Biochemist: The target is a CarD-like/TRCF RNAP-interacting domain-containing protein from an unclassified Clostridium: MNIVNENVNHSVFGTGTIIELKDNKISVQFQESFGTKVFLYPDAFESFLKVSNPIVEQEILQELKVKQQREEVLKEKQRKEQELREKMEKLNPPKKKRVKRT

The starting binder is a nanobody, numbered sequentially along its chain: QGQLVESGGGLVQPGGSLRLSCADAGDGFDFYAMAWYRQAPGKERELVARIGNNGRTRYADFVKGRFTISRDNAKSTLYLQMNSLKPEDTAMYYCAREGYDPTTFKTYLYWGQGTRVTVSA

Co-folded model of the target and the binder:
Amino acid sequence: MNIVNENVNHSVFGTGTIIELKDNKISVQFQESFGTKVFLYPDAFESFLKVSNPIVEQEILQELKVKQQREEVLKEKQRKEQELREKMEKLNPPKKKRVKRT
Amino acid sequence: QGQLVESGGGLVQPGGSLRLSCADAGDGFDFYAMAWYRQAPGKERELVARIGNNGRTRYADFVKGRFTISRDNAKSTLYLQMNSLKPEDTAMYYCAREGYDPTTFKTYLYWGQGTRVTVSA
């Protein structure tokens, strides 16, 4: 999705325009002396930023949903791996390791 | 300045319900993600539920569908509906508002003073 040139509103900086999306970051040019600020994308659109275009807003909401789902899957995978590692160590405790001599 | 004031806590029997409220006296409520955290005696503060400025919600695993976070932006108020309460839900419940520092890309939390929930027979 290309959100460059979309208008956004910030709770403190007011109205701005997205001038770049790269990786997980957007650059927003604000009015007055505020200049360009960088925000995490899409995370900032859950707090601090609102996009003016409702179609773009729905697309960003979908990206947030997908990101949350990926994070939950990863978190569950890591928890299960840690749980299994702990069970394996309990059943088969680590053997004494050789001390490295210098 | 945004002062967060929680209310609605109290004593309730297991299986009961409570509705917590958090009024935000500050400006810009509708821009911020809001959350409820809880802290039981001797434990660390933990996330209960989070709601974005767009209404998207997240819940801790222990909630298991029992609690519902909501917000009313016109009233600058955050809510937590708690149903099927259990003794392990006993804790101080805190309203939190997310802040963001664009120079460091870090979020931080602005806390209310808390409201006590006790679930006991």
């Amino acid at each position: 999705m290309n959100i460059v040139n979309e208008n956004v509103n910030h709770s403190v900086f007011g109205t701005g325009t997205i001038i770049e999306l790269k990786d997980n970051k957007i650059s927003v040019q604000f009015q007055e002396s505020f200049g360009t600020k960088v925000f995490l994308y899409p995370d900032a659109f859950e707090s601090f930023l609102k996009v003016s275009n409702p179609i773009v807003e729905q697309e960003i909401l979908q990206e947030l949903k997908v990101k949350q789902q990926r994070e939950e899957v990863l978190k569950e995978k890591q928890r299960k791996e840690q749980e299994l590692r702990e069970k394996m160590e309990k059943l088969n405790p680590p053997k004494k390791k050789r001390v490295k001599r210098t | 300045q945004g002062q967060l004031v929680e209310s609605g806590g109290g004593l309730v029997q297991p299986g009961g319900s409570l509705r917590l409220s958090c009024a935000d006296a500050g400006d810009g409520f509708d821009f911020y993600a809001m959350a409820w955290y809880r802290q039981a005696p001797g434990k660390e503060r933990e996330l209960v539920a989070r709601i974005g400025n767009n209404g998207r919600t997240r819940y801790a695993d222990f909630v298991k569908g029992r609690f519902t976070i909501s917000r009313d932006n016109a009233k600058s108020t955050l809510y937590l509906q708690m149903n099927s309460l259990k003794p392990e839900d006993t804790a101080m419940y805190y309203c939190a508002r997310e802040g963001y520092d664009p120079t460091t890309f870090k979020t931080y939390l602005y806390w209310g003073q808390g409201t006590r929930v006790t679930v006991s027979a």

What is the site like?

Structural biologist: Target loops carry S11, V12, F13, S47 and F48, strands supply K37 and K50, and helices present E46, L61, L64 and Q68. Every structure and effect we discuss comes from a computed prediction, not a measurement.

Biochemist: Is the effect of the binder replacement N53L on affinity positive, negative, or null?

Structural biologist: Negative, as predicted. In CDR2, N53 hydrogen-bonds to the backbones of target E46 and L49. Leucine's side chain cannot make the L49 bond, a plausible cause, though the variant's pose is uncertain. The starting design remains our reference, the best so far.

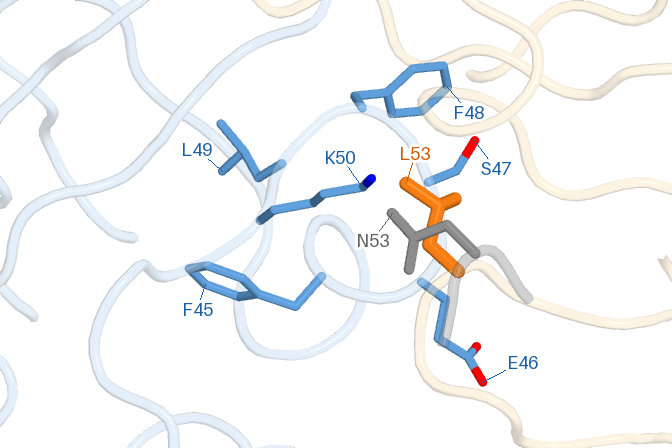
N53L laid onto the earlier pose, with the old side chain gray, the new one orange, and target residues including E46 and L49 blue. Each close-up shows one of several predicted models, with close polar atoms joined by dashes; the discussion ignores those that don't recur across predictions.

Biochemist: Does N53I with R56N leave binding unchanged?

Structural biologist: No, predicted binding falls sharply. Binder R56 forms a salt bridge with target E46 and a hydrogen bond with Q68. The pair removes both its charge and the amide of N53, but I cannot separate the effects or reliably place this variant.

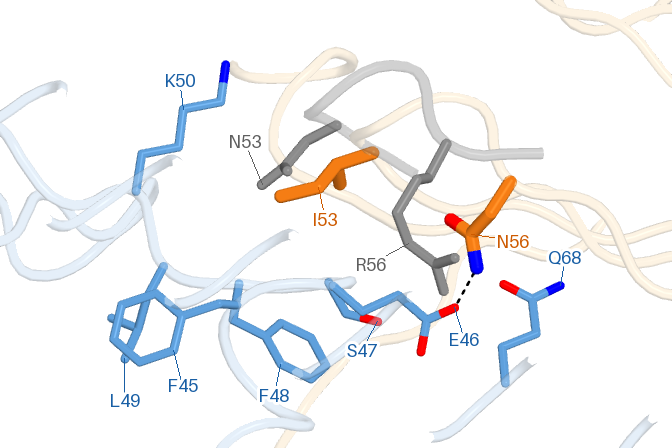
N53I and R56N, with target E46, L49 and Q68.

Biochemist: Does N53D bind better or worse than the reference?

Structural biologist: Worse, in the prediction, with no dependable pose. Aspartate has asparagine's shape but lacks its hydrogen-bond donor and would put negative charge near target E46, so shape alone seems insufficient.

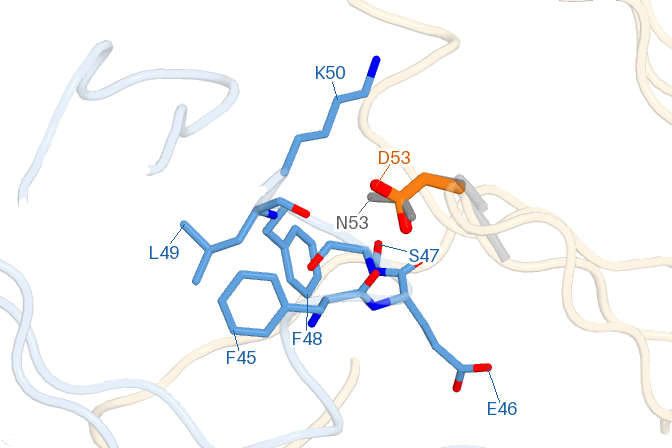
N53D laid onto the earlier pose, beside target E46, S47 and L49.

Biochemist: What effect do R50T and Y100I together have on affinity?

Structural biologist: A negative one, as modelled. Binder R50 pairs with target E46, while Y100 in CDR3 rests against target F39 and F48. Losing either the charge or the ring could matter; the new contacts are unresolved.

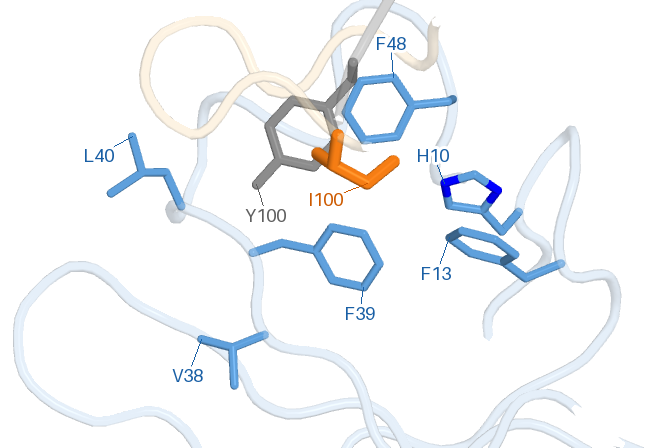
Y100I, with target F13, F39 and F48.

Biochemist: Is binding unchanged by N54I?

Structural biologist: No, predicted binding goes up. Asparagine touches only target L61, whereas isoleucine reaches E57, I60, L61 and L64, a largely hydrophobic helical patch that probably suits it better. Elsewhere, the backbone of binder T57 gains a hydrogen bond to target Q68, and CDR3 trades contacts with target F13, V38 and F39 for V12. This becomes the reference.

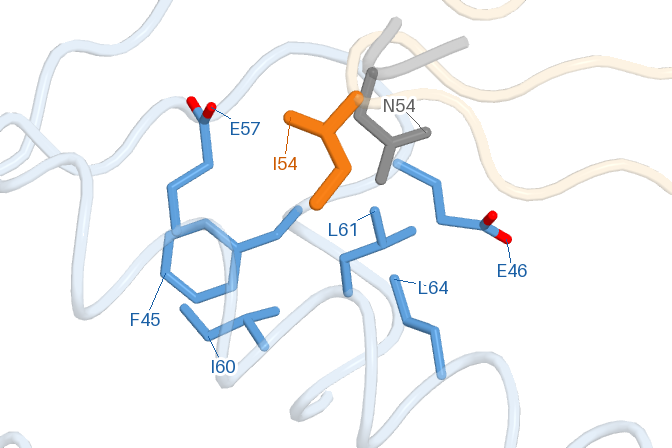
N54I, with target E57, I60, L61 and L64.

Biochemist: Tell me whether adding T57E and F105E makes binding better or worse.

Structural biologist: Better, by prediction, and both carry forward into the reference. Binder F105 has no stable partner, but E105 forms a salt bridge with target K37. Binder position 57 loses its backbone bond and only grazes target Q68. Binder Y32 also picks up a hydrogen bond to target S11, and P102 regains target F13. The new charge pair is a likely contributor, though this trial does not isolate it.

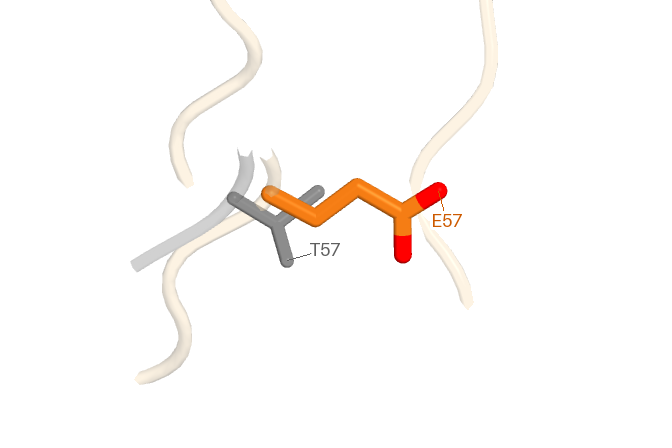
T57E, with no target residue near enough to draw.

Biochemist: Is R50S positive, negative, or null for affinity?

Structural biologist: Strongly negative, as computed. Arginine's salt bridge to target E46 disappears, and the short serine finds no lasting contact. Binder R56 also stops packing against E46, suggesting that it cannot stand in for R50.

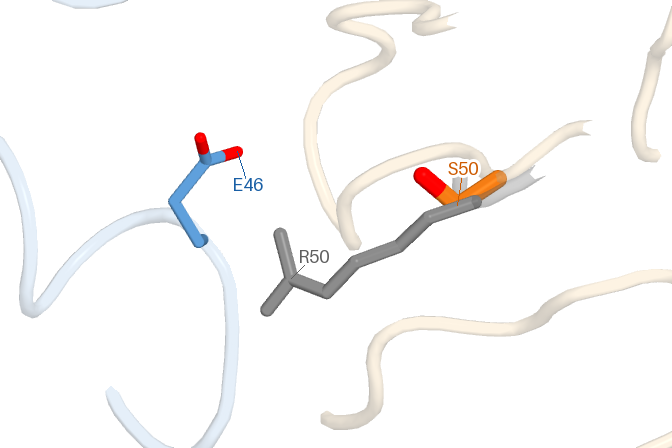
R50S, with target E46.

Biochemist: Does Y100L leave binding as it is?

Structural biologist: No, modelled binding goes down. The tyrosine now lies against target H10, V12, F13 and F48, while leucine merely brushes F48. Binder P102 loses target V12 and F13 too. A broad ring seems to span this patch better than a branched chain.

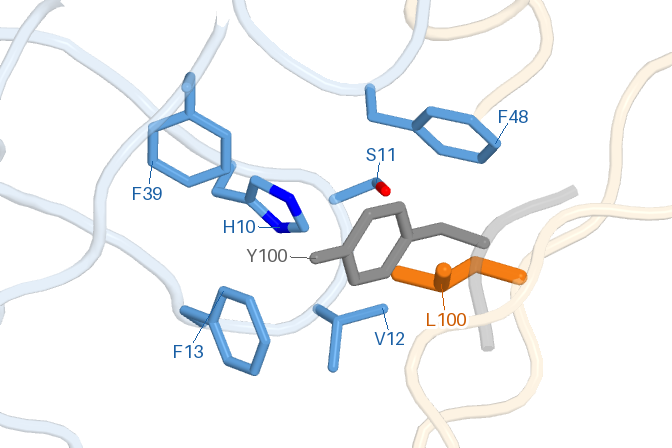
Y100L, with target H10, V12, F13 and F48.

Biochemist: Is binding better or worse with R56Y?

Structural biologist: Far worse, the prediction says. Tyrosine keeps contact with target L64, K65 and Q68 and adds L61, but forfeits the E46 salt bridge and Q68 hydrogen bond. Packing apparently cannot repay those polar losses.

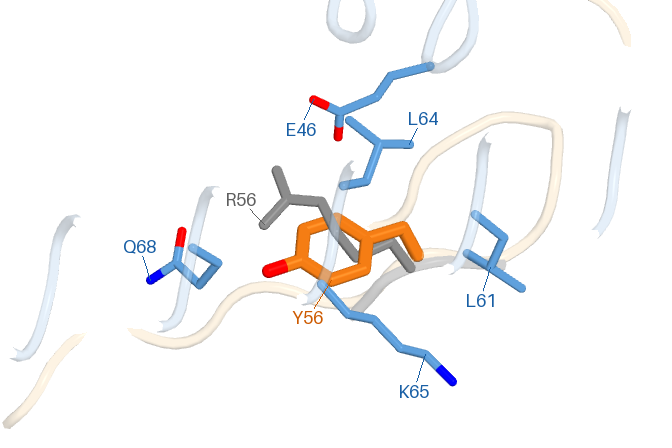
R56Y, with target E46, L61, L64, K65 and Q68.

Biochemist: Which way do Y32F and I54T together move affinity?

Structural biologist: Downward, as predicted. Phenylalanine still touches target S11 and F48 but lacks the hydroxyl for bonding to S11. Threonine only skims target E57 and L61, where isoleucine packs. Either loss could be responsible.

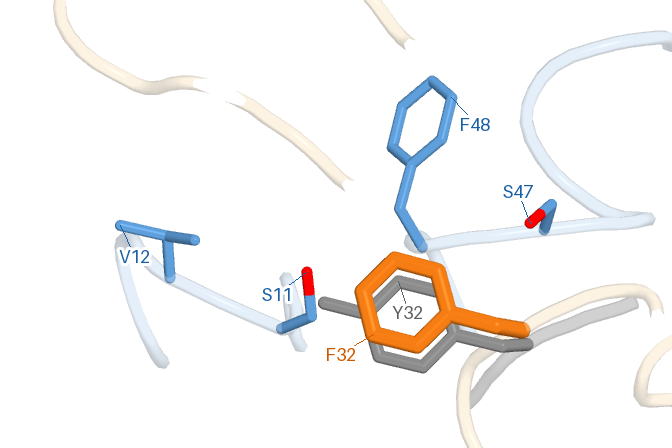
Y32F, with target S11, V12, S47 and F48.

Biochemist: Does binding stay the same with A33Y?

Structural biologist: No, it is predicted to weaken. Tyrosine keeps alanine's backbone hydrogen bond to target S47 and adds packing there, but binder R50 loses its bridge to target E46. The larger ring may disturb that pairing.

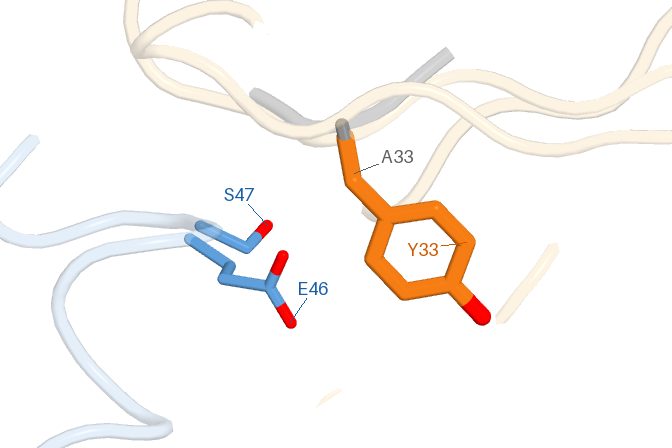
A33Y, with target E46 and S47.

Biochemist: Does E105Y bind better or worse than the reference?

Structural biologist: Worse, as computed. The salt bridge with target K37 gives way to glancing contacts with F13 and K37. Since binder E57 is retained, this trial supports a contribution from E105 itself, probably through its charge.

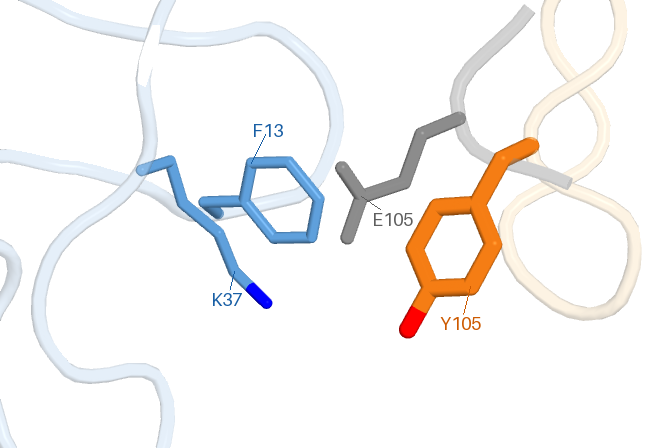
E105Y, with target F13 and K37.

Biochemist: Is the effect of N53Y positive, negative, or null?

Structural biologist: Strongly negative for predicted affinity. The backbone bond to target E46 survives and the ring reaches target K50, but the hydrogen bond to the L49 backbone is lost. With the leucine and aspartate results, that points to a need for a compact hydrogen-bond donor.

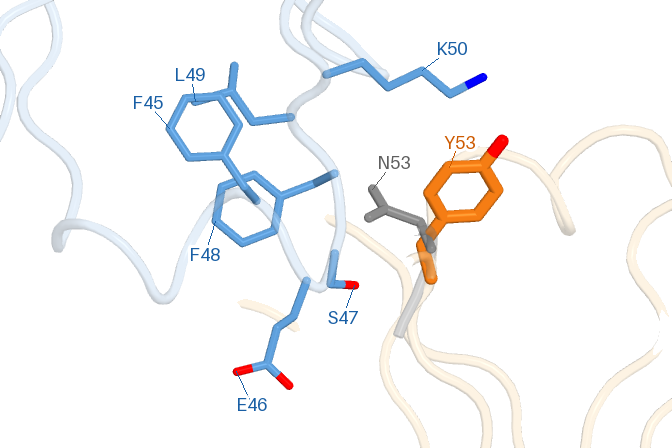
N53Y, with target E46, L49 and K50.

Biochemist: Does F31L leave binding unchanged?

Structural biologist: No, expected binding drops steeply. In CDR1, F31 nestles among target N9, H10, S11, F48 and K50, and bonds backbone to backbone with F48. Leucine may fill that space poorly, although its pose is too uncertain to tell.

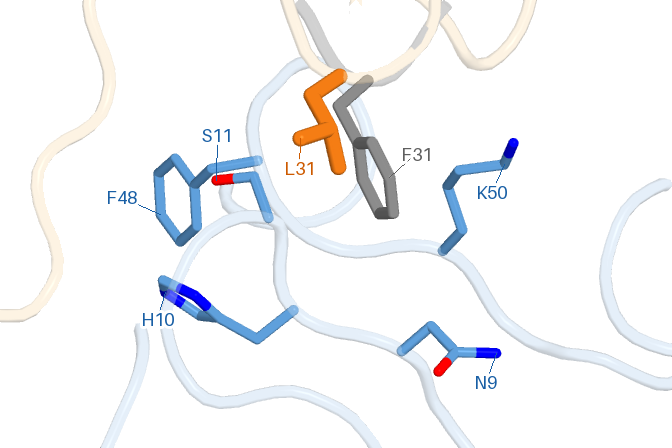
F31L laid onto the earlier pose, with target N9, H10, S11, F48 and K50.

Biochemist: Is binding better or worse with I54T and P102I?

Structural biologist: Worse, as modelled. Isoleucine preserves proline's contacts with target V12 and F13, while threonine again makes only faint contact with target E57 and L61. That casts suspicion on I54T, but it never appears alone, and removing proline could also alter the loop.

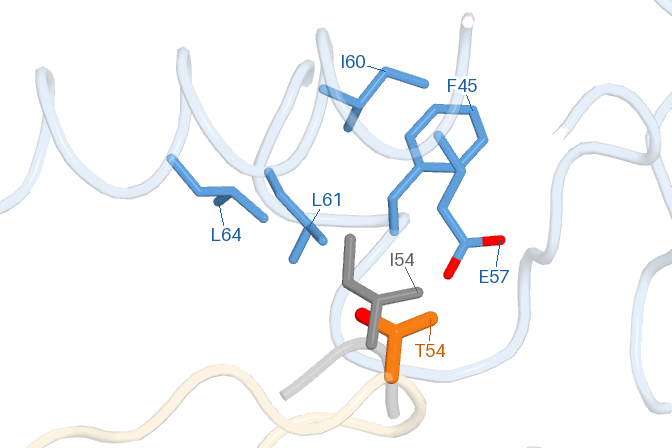
I54T, with target E57, I60, L61 and L64.

Biochemist: What is the effect of A33V on affinity?

Structural biologist: Strongly negative, by prediction. Alanine bonds to target S47 through its backbone, which valine shares, and no trustworthy pose emerges, so the contacts do not explain it. Given the tyrosine result, I suspect limited room.

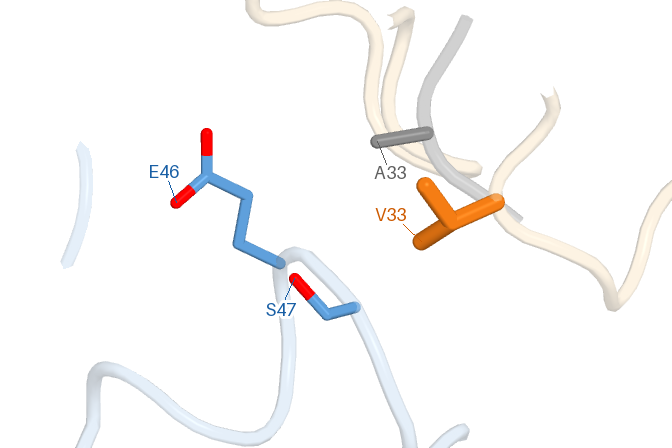
A33V, with target E46 and S47.

Biochemist: Which design ranks highest overall?

Structural biologist: The one carrying N54I, T57E and F105E. It is predicted to bind far better than the start, with moderate confidence in its interface. Its sequence is: QGQLVESGGGLVQPGGSLRLSCADAGDGFDFYAMAWYRQAPGKERELVARIGNIGRERYADFVKGRFTISRDNAKSTLYLQMNSLKPEDTAMYYCAREGYDPTTEKTYLYWGQGTRVTVSA

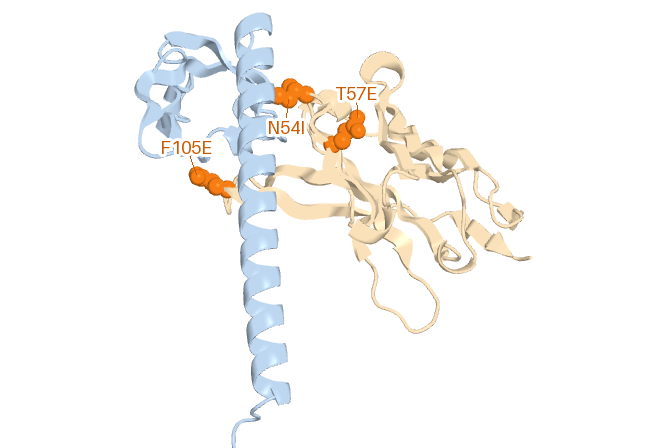
The whole final complex, with the target pale blue, the binder pale orange, and side chains that differ from the start as orange spheres.

Biochemist: What does this target want from a binder?

Structural biologist: The predictions favor complementary charges: arginines at binder positions 50 and 56 for target E46, and glutamate at 105 for target K37. For packing, they favor aromatic binder residues F31 and Y100 around target H10 and F48, and hydrophobic I54 against the helix bearing target L61. They also prefer binder N53, whose amide bonds to the target backbone, and a small alanine at 33. The evidence for binder Y32, E57 and P102 is weaker, because those positions change only in pairs.

On the binder, the predictions argue against removing the charges at 50, 56 or 105, swapping the ring at 31 or 100 for leucine, giving up the amide at 53, or adding bulk at 33.